# A Minibinder Interface on Universal Stress Protein UspA

The target is the universal stress protein UspA from Pontibacillus; the sequence shown may be one domain of it.

Target sequence: MMTKLLVAYDGSDLSKKALEEAMHQHHDGDQMELHILKVVSPDGPYSNPGLYHSIENSLVEKAKEDLQLMKQELEEKYETITVNTEALTGDPGNVISEYAKAHDIEMIVIGSRGLGNIKGWFLGSVSHRVVQQADCQVMIVK

Starting binder, the first reference: SEELDEKIEELERTLKEFMEAERKHGGPDVFTEEEREMVEQAADSVKALKKRKLVVLDESEEEFVEEFREVLEELMEKLRRASQ

Predicted structure:
Amino acid sequence: MMTKLLVAYDGSDLSKKALEEAMHQHHDGDQMELHILKVVSPDGPYSNPGLYHSIENSLVEKAKEDLQLMKQELEEKYETITVNTEALTGDPGNVISEYAKAHDIEMIVIGSRGLGNIKGWFLGSVSHRVVQQADCQVMIVK
Amino acid sequence: SEELDEKIEELERTLKEFMEAERKHGGPDVFTEEEREMVEQAADSVKALKKRKLVVLDESEEEFVEEFREVLEELMEKLRRASQ
């Protein structure tokens, strides 16, 4: 049976650590289907919908290129993994949770973030939403 | 483990105490949006942990649970000071 993991990736140090930890779930002789998902959103408000969509499309295309390079590197390094990459737009927590459901993901691996105003908290808004909404296991990487 | 279950139950009790204190002493603008989100995270984390859905890397889940409990205690103290 193939293990299906999803890494939520935004390029941050924690998302890179999440990818590393997902790879640590791989054992020699086991097959793994790794999904790497980046949810892209333009910064700031735009009054022109055409400009917003043009920027959004450019960000998605750049993300797809970056993810394809990551896929190539990982598949060259690990013979027993299949890497699927996707760049999507939308609310990150919802997109991640729905992707996991649609692809029968067994575990979501996602970085946490520290709390700027209250000591001891490590969940950002995206990771909190994923814990709240996902039907599968969620591994928080700190 | 039995220790994790005990910690989750302690957090649940603390969360219930917090909710009662908020009902008694709450008011507009006592907590920031971030503080209100932390309460929500504690509640959602208890739910996820009881379902064995949540895993936390690089610290025991017991420590993660205790951190939530400590923060809730701090917020309850803030409520009490604000009501005096």

Both the structures and the binding outcomes described here are computed, with outcomes judged from the predicted interfaces, and nothing has been measured.

## The Loop at Lys53 and the Face of Helix 2

The first variant carries K53R. Lys53 sits in the binder's loop between helices 2 and 3. Its side chain hydrogen-bonds to the target's backbone at Val131 and Ala134 and packs against the target's Cys136, while its own backbone pairs with that of the target's Val138. For the K53R variant, we'd expect binding to be on par with the reference's, so the reference keeps Lys53. Arg53 holds the hydrogen bond to the backbone of Ala134 and the pairing with Val138, loses the one to Val131, and packs on Asp135. A likely reason for the tie is that both side chains are long, positively charged and able to hydrogen-bond.

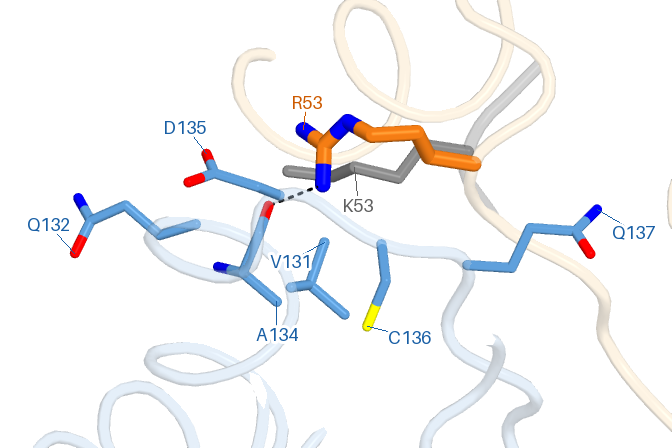
K53R beside the target's Val131, Ala134, Asp135 and Cys136, with the old side chain in gray, the new one in orange and the target's residues in blue. Each close-up shows one of several predicted models, with close polar atoms joined by dashes; the discussion ignores those that don't recur across predictions.

The next substitution is A42L, in helix 2 of the binder. Ala42 makes no steady contact with the target. Our calculations indicate that A42L favors complex formation with the target, and Leu42 joins the reference. The contacts do not explain the gain: Leu42 touches nothing steadily either, and a few contacts elsewhere disappear, including the salt bridge from the binder's Asp58 to the target's Lys17.

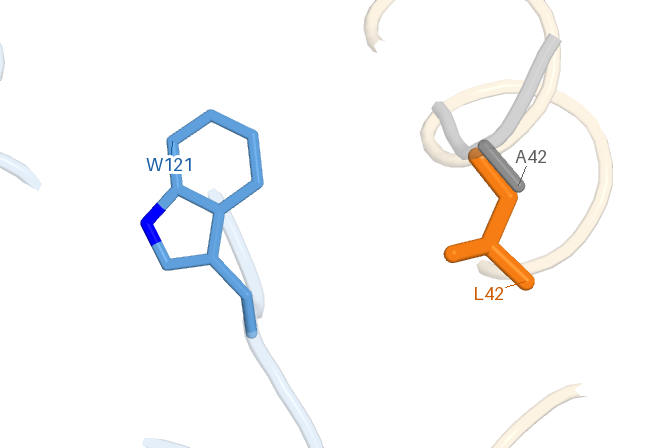
A42L on helix 2, with the target's Trp121 drawn.

## Helix 3 Along Lys142 and Phe122

Two substitutions now arrive together in helix 3, S60Q and E73R. Neither Ser60 nor Glu73 has a steady contact with the target. The modelled interaction between the target and the S60Q, E73R variant benefits, and both changes are carried forward. Gln60 packs on the target's Lys142 and its side chain hydrogen-bonds to that residue's backbone, whereas Arg73 still touches nothing. Elsewhere, the binder's Leu42 now packs on the target's Phe122. Gln60's longer polar side chain plausibly contributes, but the pair was not separated, so neither substitution can claim the gain.

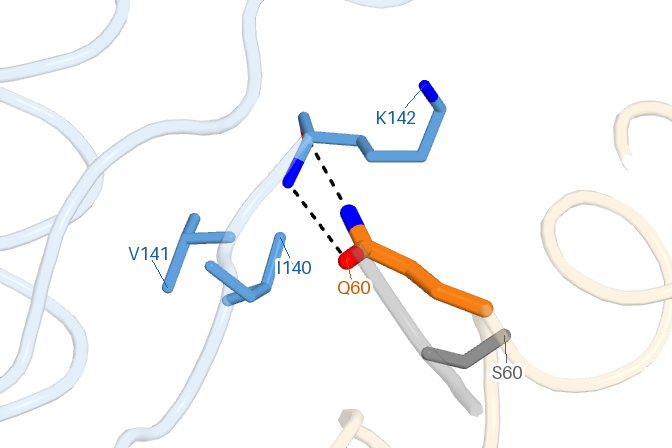
S60Q near the target's Ile140, Val141 and Lys142.

Further along helix 3, the next variant combines F68L and V71I. Phe68 packs on the target's Phe122, while Val71 only grazes the target's Leu115 and Gly120. When F68L and V71I are applied, contact with the target is predicted to weaken, and the reference stays as it was. Both new residues, Leu68 and Ile71, pack on Phe122, yet the binder's Glu63 loses its packing on the target's Lys142 and Phe64 its packing on Ile140. The loss of an aromatic ring at position 68 may matter, but this variant alone cannot show which change is responsible.

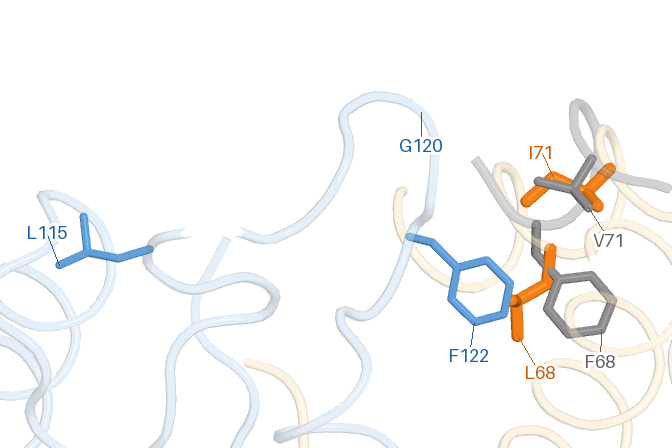
F68L and V71I around the target's Leu115, Gly120 and Phe122.

## Loop Position 57 and the Outer Side of Helix 2

The substitution L57P falls in the binder's loop, just before helix 3. Leu57 packs on the target's Glu21 and Met139. Incorporating L57P is predicted to boost affinity, and Pro57 enters the reference. It packs on the same two target residues as leucine did, so the direct contacts give no clear reason for the improvement. The other shifts are small: the binder's Asp44 trades a hydrogen bond with the target's Gln132 for packing against it, and Val55 no longer packs on Gln137.

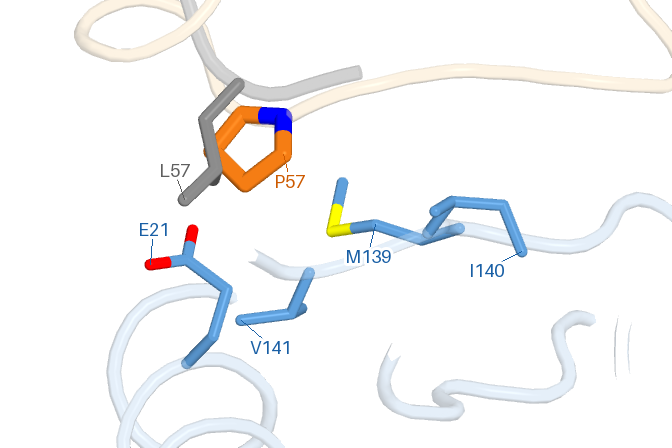
L57P beside the target's Glu21, Met139, Ile140 and Val141.

E40D shortens an acidic side chain on helix 2. Glu40 has no steady contact with the target. For the E40D variant, we'd expect binding to be on par with the reference's, and Glu40 is retained. Asp40 also touches nothing, and the only recorded change is that the binder's Ser45 stops packing on the target's Phe122. A swap that keeps the charge, at a position away from the target, plausibly has little to alter.

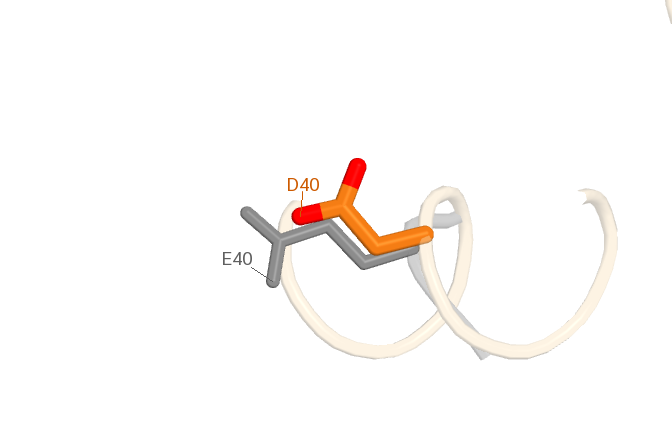
E40D on helix 2, where no target residue is close enough to be drawn.

## Position 71 and the Hydrophobic Loop

V71I is now tested by itself. In the present reference, Val71 on helix 3 barely meets the target's Gly120. Our calculations indicate that V71I favors complex formation with the target, and Ile71 is carried forward. The new side chain packs on the target's Phe122, as isoleucine did when paired with F68L. The likely reason is its slightly larger hydrophobic surface. The comparison also casts suspicion on F68L for the earlier loss, though the two tests were made in references that differ at position 57.

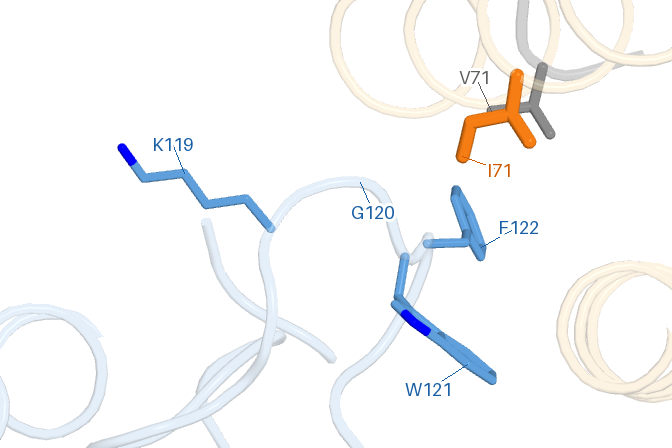
V71I near the target's Lys119, Gly120, Trp121 and Phe122.

In the loop, L54R and V55A are made together. Leu54 packs on the target's Val131 and Ile140. Val55 packs on Met139, and its backbone pairs with the target's Val138 and Ile140. The predicted interaction between the target and the L54R, V55A variant suffers severely, and both substitutions are dropped. The model no longer settles on a trustworthy placement for the binder, so there are no new contacts to interpret. A charged arginine is a poor match for the hydrophobic surroundings of Leu54, and alanine offers less surface than valine, but the two effects cannot be told apart.

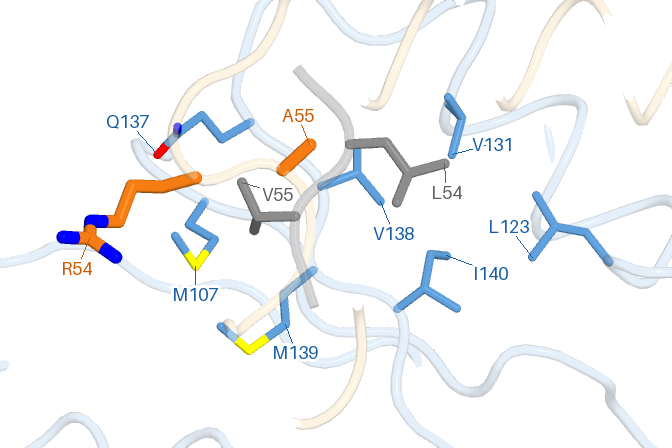
L54R and V55A, laid onto the reference's pose, near the target's Val131, Val138, Met139 and Ile140.

A milder change at the same loop position is L54M. The starting point is again Leu54 packed on the target's Val131 and Ile140. When L54M is applied, predicted contact with the target should persist essentially unchanged, and the reference keeps leucine. Met54 packs on Val131 and Ile140 and also reaches Leu123. Methionine is hydrophobic and similar in size to leucine, which probably explains why the exchange is tolerated.

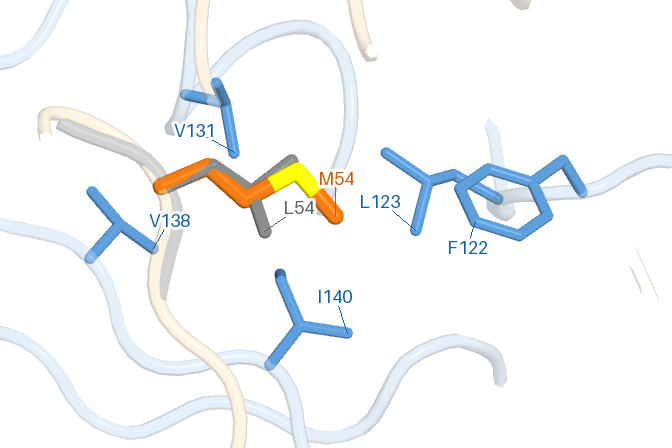
L54M among the target's Leu123, Val131 and Ile140.

## The Center of Helix 3 and Its Neighbors on Helix 2

The variant with Q60M and F64Y alters two contact residues of helix 3. Gln60 packs on the target's Lys142 and hydrogen-bonds to its backbone, while Phe64 packs on Phe122, Ile140 and Lys142. Incorporating Q60M and F64Y together is predicted to reduce affinity, so neither is kept. Met60 packs on the target's Val141 instead of Lys142 and gives up the hydrogen bond. Tyr64 keeps all of phenylalanine's packing and adds hydrogen bonds to the backbone of Ile140, Val141 and Lys142. The lost polar contact at position 60 is a plausible cause, but the substitutions were not tested apart.

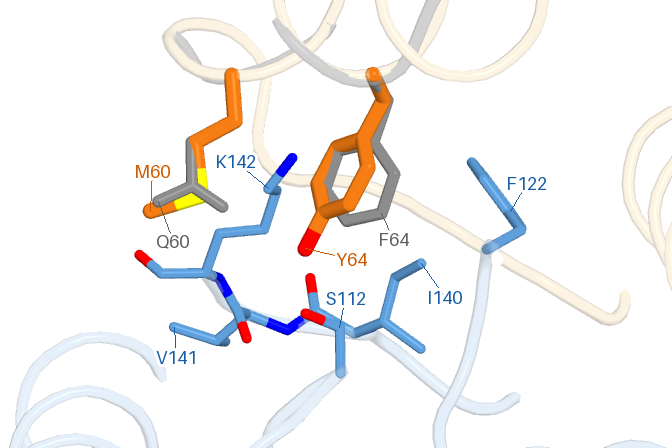
Q60M and F64Y near the target's Phe122, Ile140, Val141 and Lys142.

D44N removes a negative charge from helix 2. Asp44 hydrogen-bonds to the target's His128 and packs on Gln132. For the D44N variant, we'd expect binding to be on par with the reference's, and Asp44 remains. Asn44 still packs on Gln132 but has no hydrogen bond to His128. That bond therefore seems to contribute little to the predicted outcome.

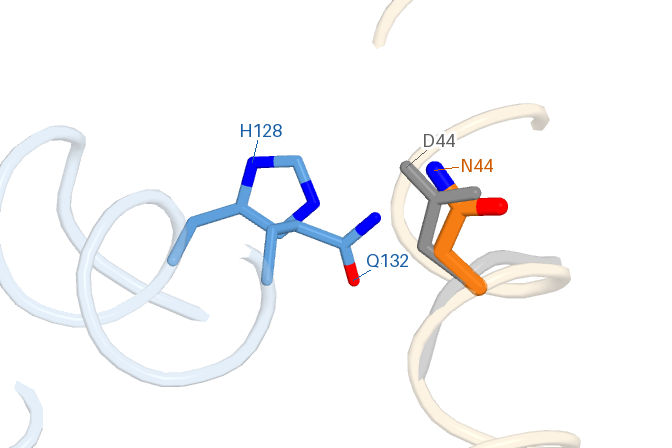
D44N beside the target's His128 and Gln132.

Next come E37N on helix 2 and F64G on helix 3. Glu37 packs on the target's Trp121, and Phe64 on Phe122, Ile140 and Lys142. Our calculations indicate that E37N with F64G strongly disfavors complex formation with the target, and the reference is unchanged. Asn37 has no steady contact, Gly64 only skims Phe122, and the binder's Leu42 also loses its packing on Phe122. Glycine has no side chain with which to replace the aromatic ring, a likely source of much of the damage, although E37N may add to it.

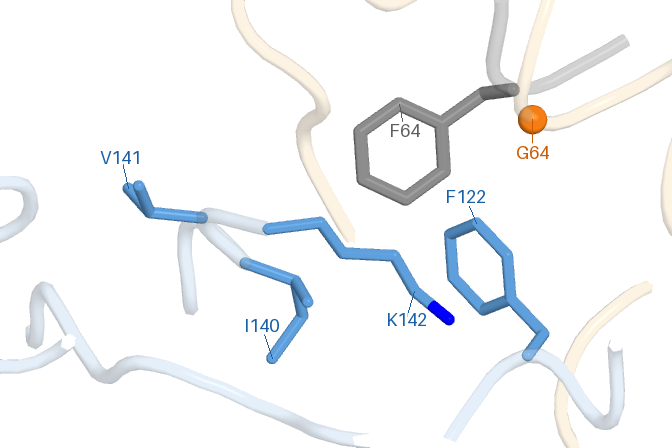
F64G facing the target's Phe122, Ile140, Val141 and Lys142.

The same two positions change again in the variant with E37T and F64R, starting from the same contacts with Trp121, Phe122, Ile140 and Lys142. The modelled interaction between the target and this variant suffers badly, and Glu37 and Phe64 both stay. Thr37 still packs on Trp121. Arg64 packs on Phe122 and Lys142 but loses Ile140, and it sets a positive charge near that of the target's Lys142. This repulsion, with the loss of the aromatic ring, is a reasonable explanation, though the variant does not isolate position 64.

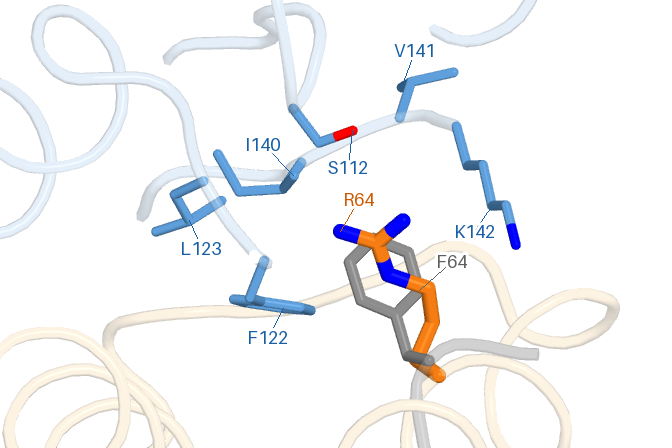
F64R near the target's Phe122, Ile140 and Lys142.

## The Loop Beside Val138, with Helix 2 Alongside

K53M replaces the charged loop residue with a hydrophobic one. In the reference, the side chain of Lys53 hydrogen-bonds to the target's backbone at Val131, Gln132 and Ala134, and its backbone pairs with Val138. When K53M is applied, contact with the target is predicted to weaken, and Lys53 is kept. Met53 packs on the target's Asp135 and Cys136 and preserves the backbone pairing, but all the side-chain hydrogen bonds vanish. Their loss is the likely reason, since methionine cannot supply lysine's charged, polar group.

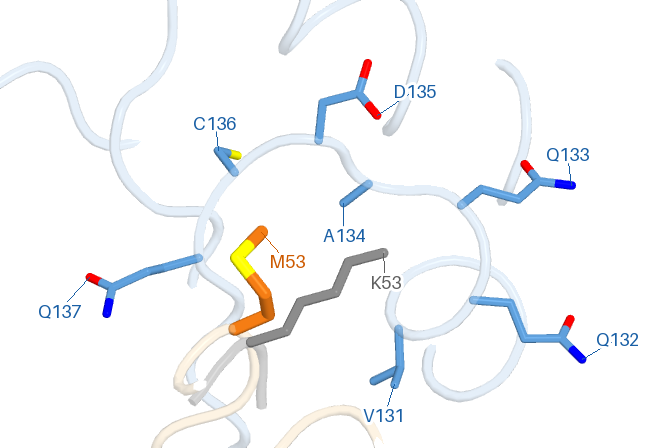
K53M beside the target's Val131, Gln132, Ala134, Asp135 and Cys136.

P57A trims the proline that packs on the target's Glu21 and Met139. Incorporating P57A is predicted to reduce affinity, and the reference keeps Pro57. Ala57 still packs on Glu21 but no longer on Met139. The smaller side chain offers less surface, which probably accounts for part of the loss; several contacts elsewhere shift too.

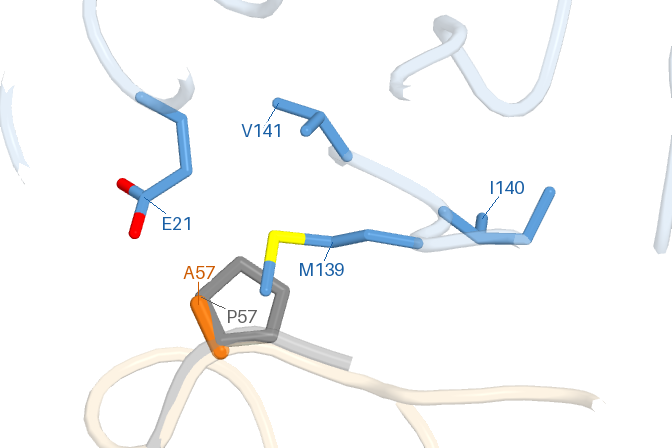
P57A near the target's Glu21, Met139, Ile140 and Val141.

D44S returns to helix 2, where Asp44 hydrogen-bonds to the target's His128 and packs on Gln132. For the D44S variant, we'd expect binding to be on par with the reference's, and aspartate stays. Ser44 makes only faint contact with those two residues. As with D44N, the prediction seems to depend little on what this side chain does.

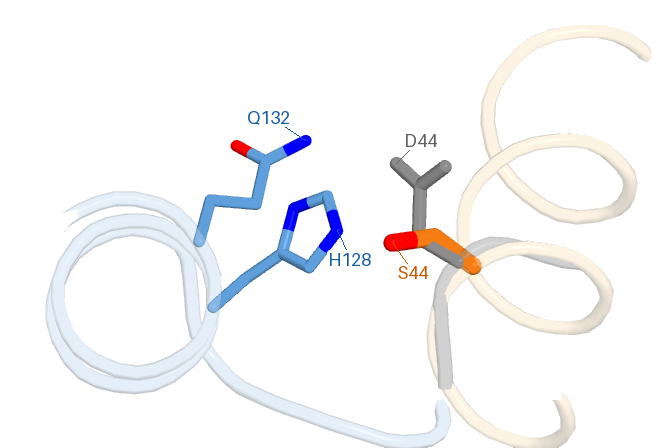
D44S beside the target's His128 and Gln132.

K53L tests another hydrophobic side chain in place of Lys53, with its hydrogen bonds to the backbone of the target's Val131, Gln132 and Ala134. Our calculations indicate that K53L disfavors complex formation with the target, and lysine is retained. Leu53 keeps only the backbone pairing with Val138. The shared weakness of leucine and methionine here suggests that a hydrophobic side chain does not make up for the missing polar contacts.

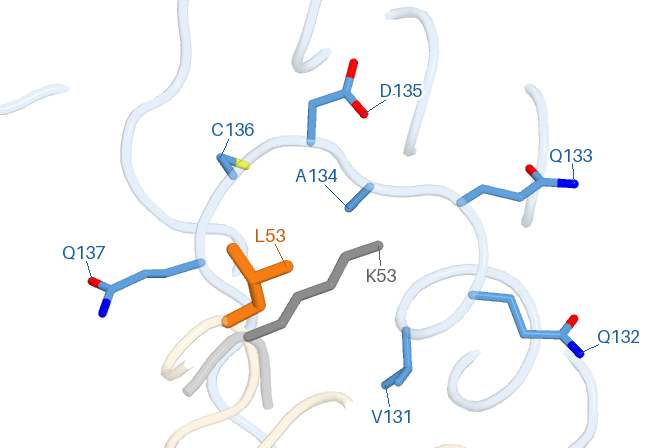
K53L beside the target's Val131, Gln132, Ala134 and Cys136.

E37Q neutralizes the helix 2 residue that packs on the target's Trp121. The predicted interaction between the target and the E37Q variant is essentially unaffected, and Glu37 stays in the reference. Gln37 also packs on Trp121. The side chains are alike in size, and the negative charge appears to matter little here.

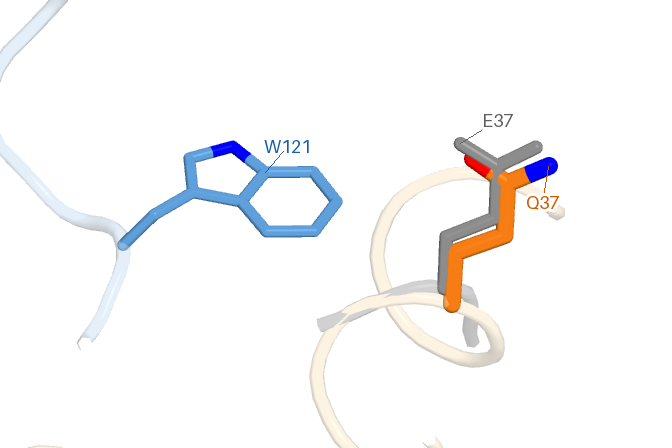
E37Q against the target's Trp121.

## The Complete Interface

The best design overall is the reference carrying A42L, L57P, S60Q, V71I and E73R. It is predicted to bind far better than the starting binder.

Final design: SEELDEKIEELERTLKEFMEAERKHGGPDVFTEEEREMVEQLADSVKALKKRKLVVPDEQEEEFVEEFREILRELMEKLRRASQ

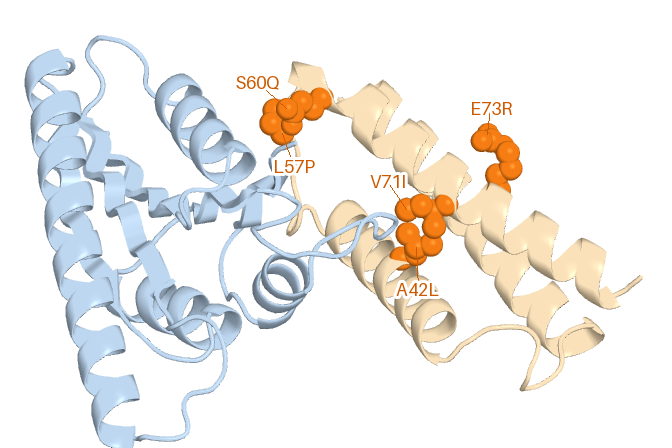
The whole complex, with the target in pale blue, the binder in pale orange and the side chains that differ from the start as orange spheres.

## What This Target Wants from a Binder

The predictions favor a binder that meets the target's Phe122 with hydrophobic side chains from two helices. On helix 3, Phe64 and Phe68 are best left aromatic, and Ile71 is preferred to valine. The case for Phe64 rests on variants that also changed other positions, and the case for Phe68 on comparing two variants. Leu42 on helix 2 is favored as well, though its contact with Phe122 appeared only after later substitutions.

In the loop, position 53 calls for a long, positively charged side chain that can hydrogen-bond to the target's backbone. Lysine and arginine perform alike, while methionine and leucine fall short. Position 54 suits leucine or methionine, facing the target's Val131 and Ile140; arginine there is best avoided, although it was tried only alongside V55A. Proline is preferred to leucine or alanine at position 57, for reasons the contacts only partly reveal.

Near the target's Lys142, a polar glutamine at position 60 looks favorable, though every test there involved a second substitution. A positive charge at position 64 looks unwise. Positions 37, 40 and 44 appear more forgiving: each accepts at least one similar or smaller polar residue with little predicted change, leaving them less likely to repay further effort.